Designing a nanobody against a bacterial hydrogenase maturation protease

The nanobody covers a patch of this bacterial hydrogenase maturation protease where strands expose leucine, methionine and proline side chains, with an arginine alongside. A glycine-rich loop and a loop carrying a glutamate complete the surface.

Target sequence: MTSNATPFTVQLRSDGYLVLPVSLAQRFFPADTLLAMPRGNELWLLPTRGPGGGGLLLKQRNPAGDRSVLVREVLHDDGPTGDLPAFWDDERGALRVALVPASSMTTQMTTHSFTDIS

Starting nanobody: QVQLVESGGGLVQTGGSLRLSCAASGRTGSIVLMGWFRQAPGKEREFVSSIILILDEPFYANSVKGRFTISRDNAKNTVYLQMNSLKAEDTAVYYCAAATTFRLDYYRERYYDYWGQGTQVTVSS

Folding the sequences together gives this model.
Amino acid sequence: MTSNATPFTVQLRSDGYLVLPVSLAQRFFPADTLLAMPRGNELWLLPTRGPGGGGLLLKQRNPAGDRSVLVREVLHDDGPTGDLPAFWDDERGALRVALVPASSMTTQMTTHSFTDIS
Amino acid sequence: QVQLVESGGGLVQTGGSLRLSCAASGRTGSIVLMGWFRQAPGKEREFVSSIILILDEPFYANSVKGRFTISRDNAKNTVYLQMNSLKAEDTAVYYCAAATTFRLDYYRERYYDYWGQGTQVTVSS
Repeated sequence: MTSNATPFTVQLRSDGYLVLPVSLAQRFFPADTLLAMPRGNELWLLPTRGPGGGGLLLKQRNPAGDRSVLVREVLHDDGPTGDLPAFWDDERGALRVALVPASSMTTQMTTHSFTDIS
Repeated sequence: QVQLVESGGGLVQTGGSLRLSCAASGRTGSIVLMGWFRQAPGKEREFVSSIILILDEPFYANSVKGRFTISRDNAKNTVYLQMNSLKAEDTAVYYCAAATTFRLDYYRERYYDYWGQGTQVTVSS
């Protein structure tokens, strides 16, 4: 993983919901909306401007304020689930979630390919 | 509510070029993906190209890759399709479409929330 900052942990549940801790959601997604898209072996989450700004709505998951969003339709069916590492890419304005288990993430996110899907 | 209006269609000879435009108006802040579909007589509407607006990231159907280029002008809420090296099989009504979210199946028309009226492109020999 290429990182400029402190790594974060998010949870991708087997039912397709991505769960963001409240502190991460408040910090990077204050309007509770985002665009989710796959790029290589990562899931990119880009904040949008809130309701009416497009993207997916983050919904409160629990009394603590953790957020969740259904990402099943932007991911292939056979990717990893559970706790996943993430980092904030300040240059791109995106939270980049590695689609590999956190325990195996020491060097894997150095290569990705951007291609058309057709 | 979003309205999409296409322009730039017409008659052109094989090998020629056309540039289509799609102007969006209304609640355009909800749009994250804009693109083009086309429908030839007697055929189903098929994906041509789309672009993720905030990343300026394009996608193309294999049949148009290398010949068509999608681009946008943020200041004008307008998306363009530059069509070069046109072939007879490119003859169709071209529709602008917009979606409020991204899905892996972005090439399927059912995932687009707004549609224009279409503009005719006719390529003759």

Residues are numbered sequentially along each chain, without an antibody numbering scheme. All structures and binding outcomes here are computed predictions, untested by experiment.

At the start, the binder's first recognition loop, CDR1, lies against the target's glycines, CDR2 covers target Met37, Arg39 and Leu46, and CDR3 runs from target Gly55 to Glu73 and His76. Each variant is built from, and compared with, the best design so far, called the parent sequence.

1. I52V/I54Y/L104K changes binder Ile52, which touches target Met37; Ile54, which touches Leu46; and Leu104, which rests on Val74 and His76 and shares a backbone hydrogen bond with Glu73. Computed binding goes up sharply, and this becomes the parent sequence. Val52 keeps Met37, while Tyr54 spreads over target Leu35, Leu46 and Thr48. Lys104 retains the leucine's contacts, adds packing against Glu73 and Leu75, and hydrogen-bonds to the Arg72 backbone. Broader coverage probably helps, but no single mutation can be credited.

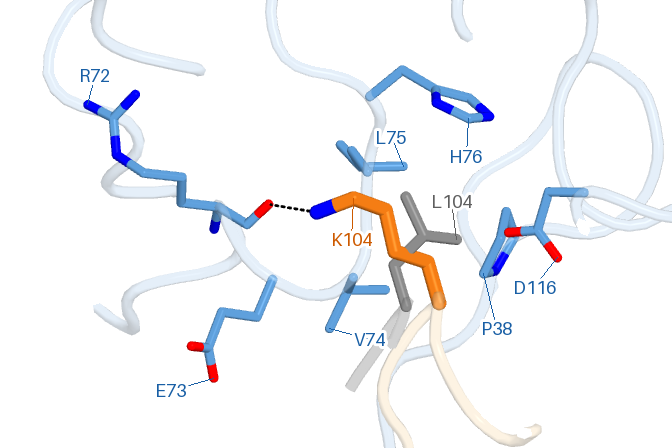
L104K, with the old side chain gray, the new one orange, and target residues including Arg72, Glu73, Val74 and His76 blue. In every panel, a dashed line is a polar contact in that particular model; the text counts only contacts that most of the models share.

2. R103I replaces a binder arginine that lies against target Glu73 and forms a salt bridge with it. Computed binding goes down steeply, so the parent sequence stays. Isoleucine still touches Glu73 but cannot pair with its charge, which suggests that the salt bridge is the valuable part of this contact.

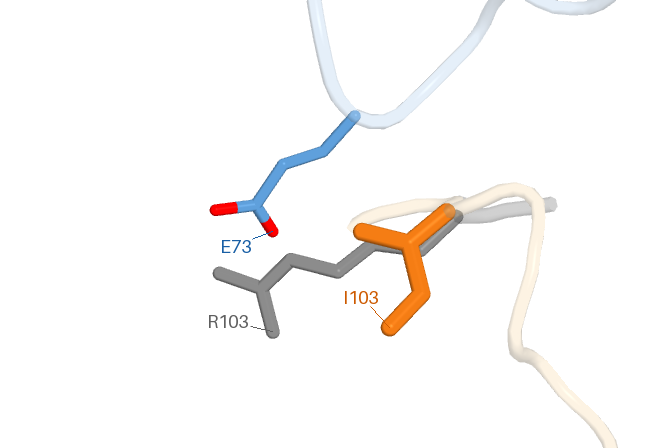
R103I beside target Glu73.

3. V32L lengthens a CDR1 side chain that sits against target Leu35 and Gly54. The result is a large fall in computed binding, and Val32 is retained. No reliable bound arrangement emerges, so there are no new contacts to interpret. Leucine branches farther from the backbone than valine and may fit this space poorly.

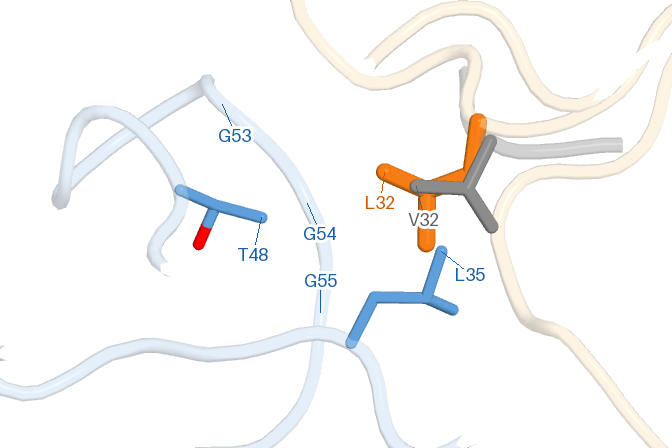
V32L near target Leu35, Thr48 and Gly53 to Gly55.

4. In CDR3, T101I alters a threonine touching target Gly55 and Leu56. Computed binding goes up, and the mutation joins the parent sequence. Ile101 contacts only Leu56, so the gain does not seem to come from wider reach. A fully nonpolar side chain is plausibly a better partner for that leucine than one bearing a hydroxyl.

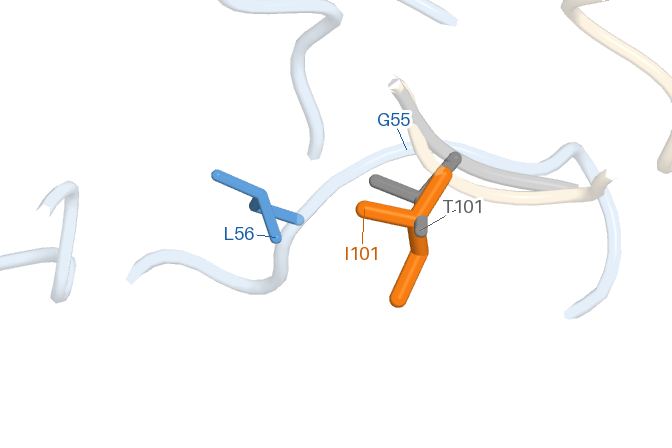
T101I beside target Gly55 and Leu56.

5. V32I/E109P changes binder Val32, on target Leu35 and Gly54, and binder Glu109, which has no lasting target contact. Computed binding goes up, and both mutations are carried forward. Ile32 adds target Gly55, perhaps because it extends the side chain while keeping valine's branch next to the backbone. Pro109 makes no steady contact either, but could stiffen CDR3, so either mutation may contribute.

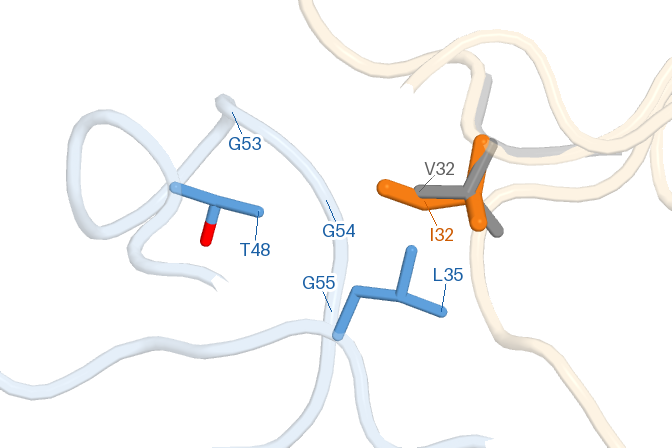
V32I among target Leu35, Thr48, Gly54 and Gly55.

6. Y54I restores the starting residue where the binder's tyrosine covers target Leu35, Leu46 and Thr48. Computed binding is essentially unchanged, and the parent sequence keeps Tyr54. Isoleucine reaches only Leu46. The ring's extra contacts therefore appear to add little in this background, a reminder that touching more of the target need not improve a design.

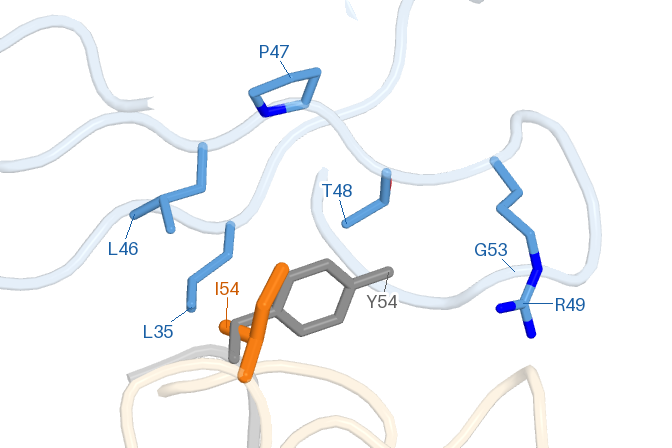
Y54I with target Leu35, Leu46 and Thr48.

7. Y54N/E57V/F102R replaces that same tyrosine; binder Glu57, which touches target Met37 and pairs with Arg39; and binder Phe102, which lies on Leu35, Met37, Pro38 and Val74. Computed binding drops heavily, and the variant is set aside. The nanobody cannot be placed with confidence. Losing a salt bridge and bringing polar or charged groups onto a nonpolar surface are both plausible causes.

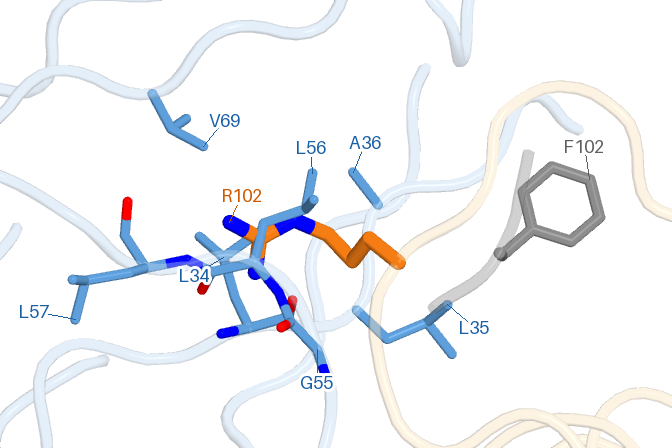
F102R, laid onto the earlier design's pose, near target Leu35, Ala36, Leu56 and Val69.

8. G29A/E57D/T100N involves binder Gly29, which grazes the target's glycine-rich loop; Glu57, the partner of Met37 and Arg39; and Thr100, whose backbone hydrogen-bonds to that of Gly55. Computed binding holds about level, and the parent sequence stands. Ala29 remains peripheral, Asp57 keeps the packing and salt bridge, and Asn100 keeps the backbone bond. Preserving these interactions probably explains the tolerance, although binder Ser30 gains a backbone bond to Gly52 and Phe102 loses Leu35.

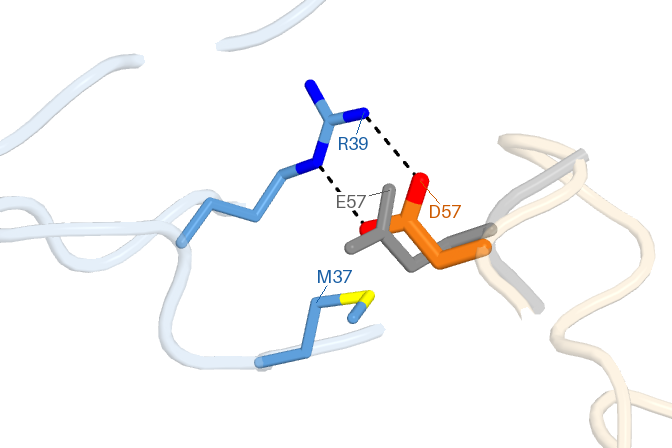
E57D beside target Met37 and Arg39.

9. I31L/I32V/V52I changes binder Ile31, which has no steady contact; Ile32, on target Leu35, Gly54 and Gly55; and Val52, on Met37. Computed binding goes down, and none is kept. Leu31 stays uninvolved, Val32 loses Gly55, and Ile52 still meets Met37. Binder Tyr54 leaves Leu46 and Leu55 leaves Met37, while new hydrogen bonds reach the target backbone at Gly52 and Gly53. The lost packing seems to outweigh those bonds.

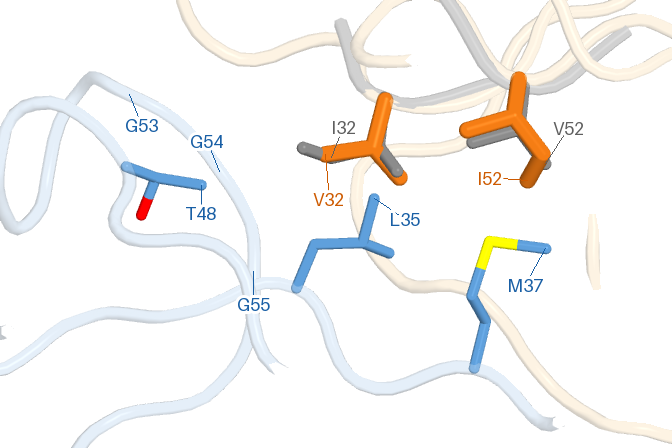
I32V and V52I with target Leu35, Met37, Gly54 and Gly55.

10. T100S/F102M alters the binder threonine bonded to target Gly55 and the phenylalanine on Leu35, Met37, Pro38 and Val74. Computed binding falls a long way, leaving the parent sequence in place. Ser100 preserves the backbone bond, but Met102 only brushes the nonpolar patch, and some packing by CDR1 and CDR2 disappears. Removal of the ring is the likelier cause, though this pair does not isolate it.

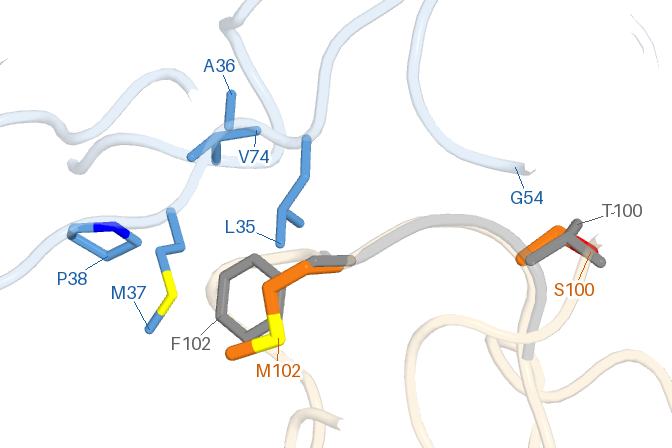
F102M and T100S with target Leu35, Met37, Pro38, Gly54 and Val74.

11. S30H/I32V/F102M combines mutations at binder Ser30, which skims target Gly52 to Gly54; Ile32, on Leu35, Gly54 and Gly55; and Phe102, on the nonpolar patch. Computed binding goes down greatly, and the variant is dropped. Met102 holds only Met37, Val32 loses Gly55, and CDR2 sheds some packing. His30 makes a backbone bond with Gly52, and binder Lys104 gains a salt bridge to target Asp78, but such polar additions apparently cannot replace the missing packing.

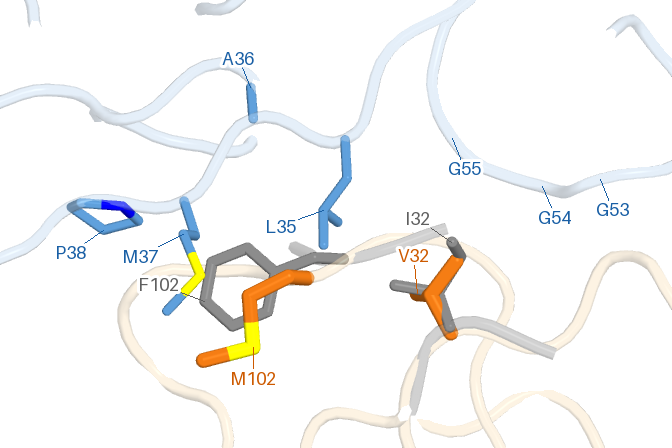
F102M and I32V near target Leu35, Met37, Pro38 and Gly55.

12. Y54F/F59L/F102I changes three binder aromatics: Tyr54 on target Leu35, Leu46 and Thr48, Phe59 on Met37, and Phe102 on the patch around Met37. There is a steep decline in computed binding, so the parent sequence is kept. The model finds no dependable placement. All three replacements are hydrophobic, which suggests that shape matters too, although the responsible mutation is unknown.

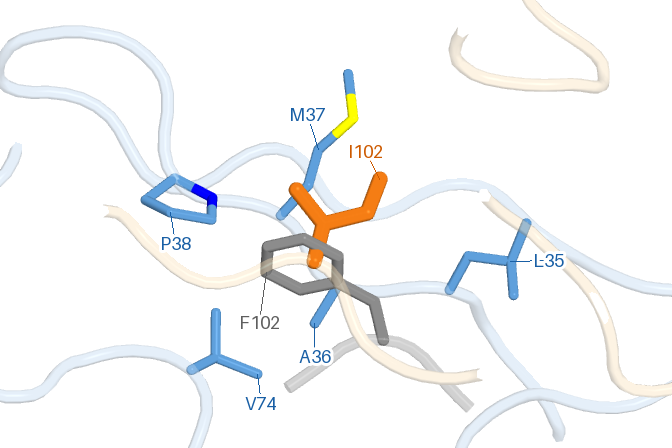
F102I with target Leu35, Met37, Pro38 and Val74.

13. L55Y puts a ring where the binder's leucine nestles among target Met37, Arg39, Trp44 and Leu46. Computed binding goes down sharply, and Leu55 stays. Tyrosine keeps the other partners but loses Met37, and binder Phe102 loses Leu35. The larger, flat side chain may be unable to settle into the same space, disturbing the packing nearby.

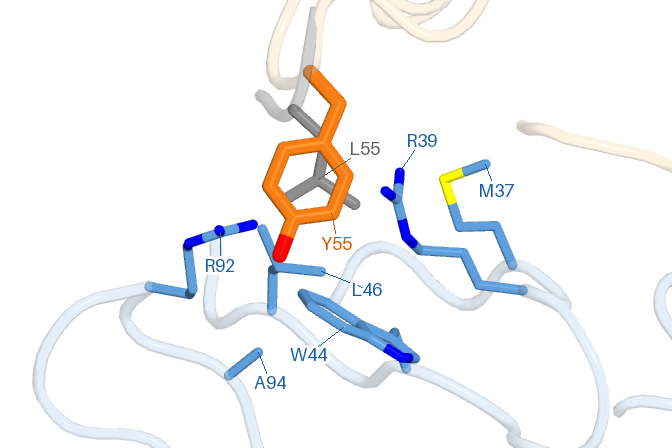
L55Y among target Met37, Arg39, Trp44 and Leu46.

14. F102M alone replaces the binder ring that spans target Leu35, Met37, Pro38 and Val74. Computed binding ends up far below that of the parent sequence, which is retained. Met102 holds only Leu35, while binder Ile32 loses Gly55 and Leu55 loses Trp44. This mutation is thus enough for a large predicted loss, and could account for variants 10 and 11. A flexible chain probably cannot bridge the patch as a broad, rigid ring does.

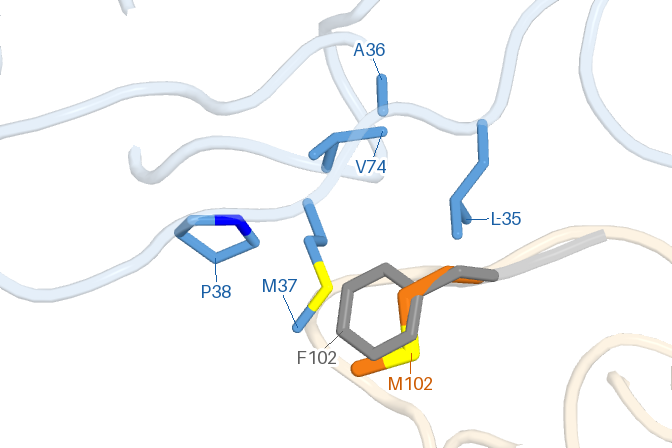
F102M beside target Leu35, Ala36, Met37, Pro38 and Val74.

15. Y54T/I101T places threonines at binder Tyr54, on target Leu35, Leu46 and Thr48, and Ile101, on Leu56. Computed binding goes down by a wide margin, and neither is adopted. No trustworthy complex is predicted. Reversing the gain of variant 4 probably contributes. Since earlier designs dock with Thr101, the small, polar Thr54 is also suspect, as it may cover Leu46 less well than isoleucine or tyrosine.

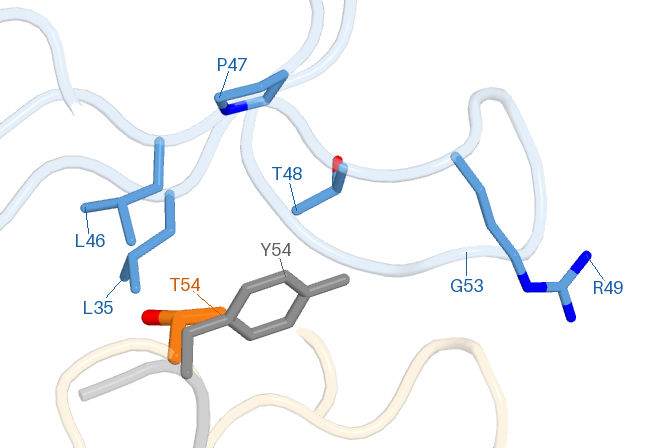
Y54T, laid onto the earlier design's pose, near target Leu35, Leu46 and Thr48.

16. I32Q/K104M changes binder Ile32, on target Leu35, Gly54 and Gly55, and Lys104, which lies along Glu73 to His76 and bonds to the Arg72 backbone. A large drop in computed binding follows, and the parent sequence remains. Gln32 loses Gly55. Met104 keeps Val74, His76 and the backbone bond to Glu73 and gains Pro38, but loses the Arg72 bond and packing on Glu73 and Leu75. Either an amide beside Leu35 or the missing lysine amine could be responsible.

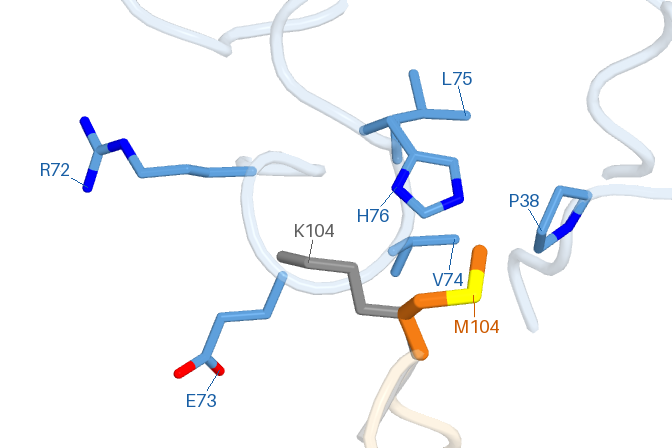
K104M with target Pro38 and Arg72 to His76.

17. T100K introduces a long, charged side chain where the binder's backbone hydrogen-bonds to target Gly55. Computed binding scarcely moves, and Thr100 is kept. Lys100 makes the same bond, as asparagine and serine do. Because the interaction uses main-chain atoms, side-chain identity appears to matter little here.

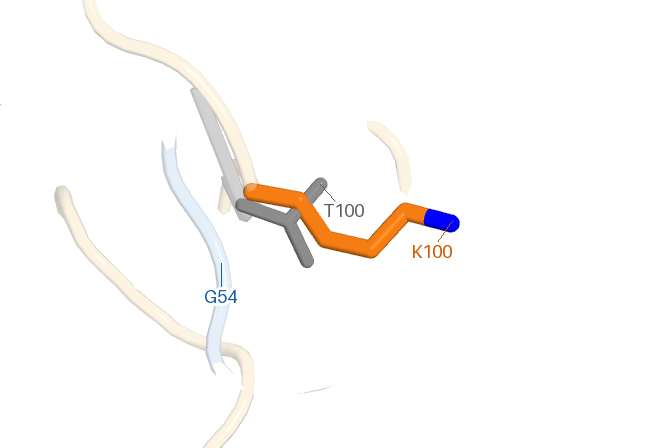
T100K near target Gly54.

18. I32E puts an acid in place of the binder isoleucine that contacts target Leu35, Gly54 and Gly55. Computed binding goes down severely, and the mutation is discarded. The bound arrangement becomes uncertain. A likely reason is that the carboxylate would have to give up water beside a leucine and glycines, which offer no opposite charge.

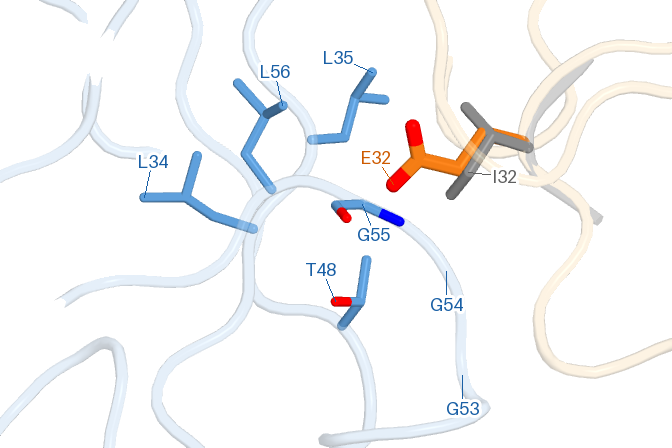
I32E, laid onto the earlier design's pose, near target Leu35, Thr48, Gly54 and Gly55.

The best design overall is variant 5, which carries V32I/I52V/I54Y/T101I/L104K/E109P relative to the start. Its computed binding is far above that of the starting nanobody, and its interface is predicted with confidence.

Final nanobody: QVQLVESGGGLVQTGGSLRLSCAASGRTGSIILMGWFRQAPGKEREFVSSIVLYLDEPFYANSVKGRFTISRDNAKNTVYLQMNSLKAEDTAVYYCAAATIFRKDYYRPRYYDYWGQGTQVTVSS

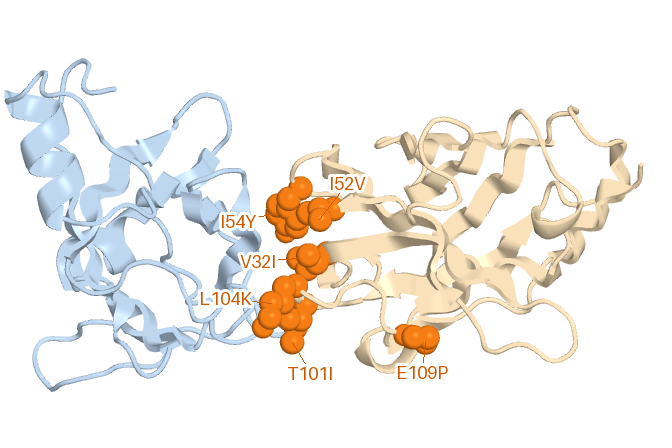
The whole final complex, with the target pale blue, the binder pale orange, and side chains that differ from the start as orange spheres.

The predictions favor closely fitted hydrophobic cover over target Leu35, Met37, Pro38, Leu46 and Val74. On the binder, that means phenylalanine at 102, leucine at 55, and a nonpolar, beta-branched residue at 32, with isoleucine in the best design. Position 54 accepts tyrosine or isoleucine, and isoleucine is preferred to threonine at 101, facing target Leu56. Binder Val52 and Phe59 add cover on Met37, though neither is tested alone.

Around this core, the predictions favor matched polar partners: binder Arg103 for target Glu73, an acid at binder position 57 for Arg39, and probably binder Lys104 for the Arg72 backbone. Position 100 contributes a backbone bond and tolerates varied side chains. The changes to avoid are leucine or an acid at 32, tyrosine at 55, loss of the ring at 102 and loss of the salt bridge at 103. Even an exchange of one hydrophobic residue for another can lower predicted binding sharply on this surface.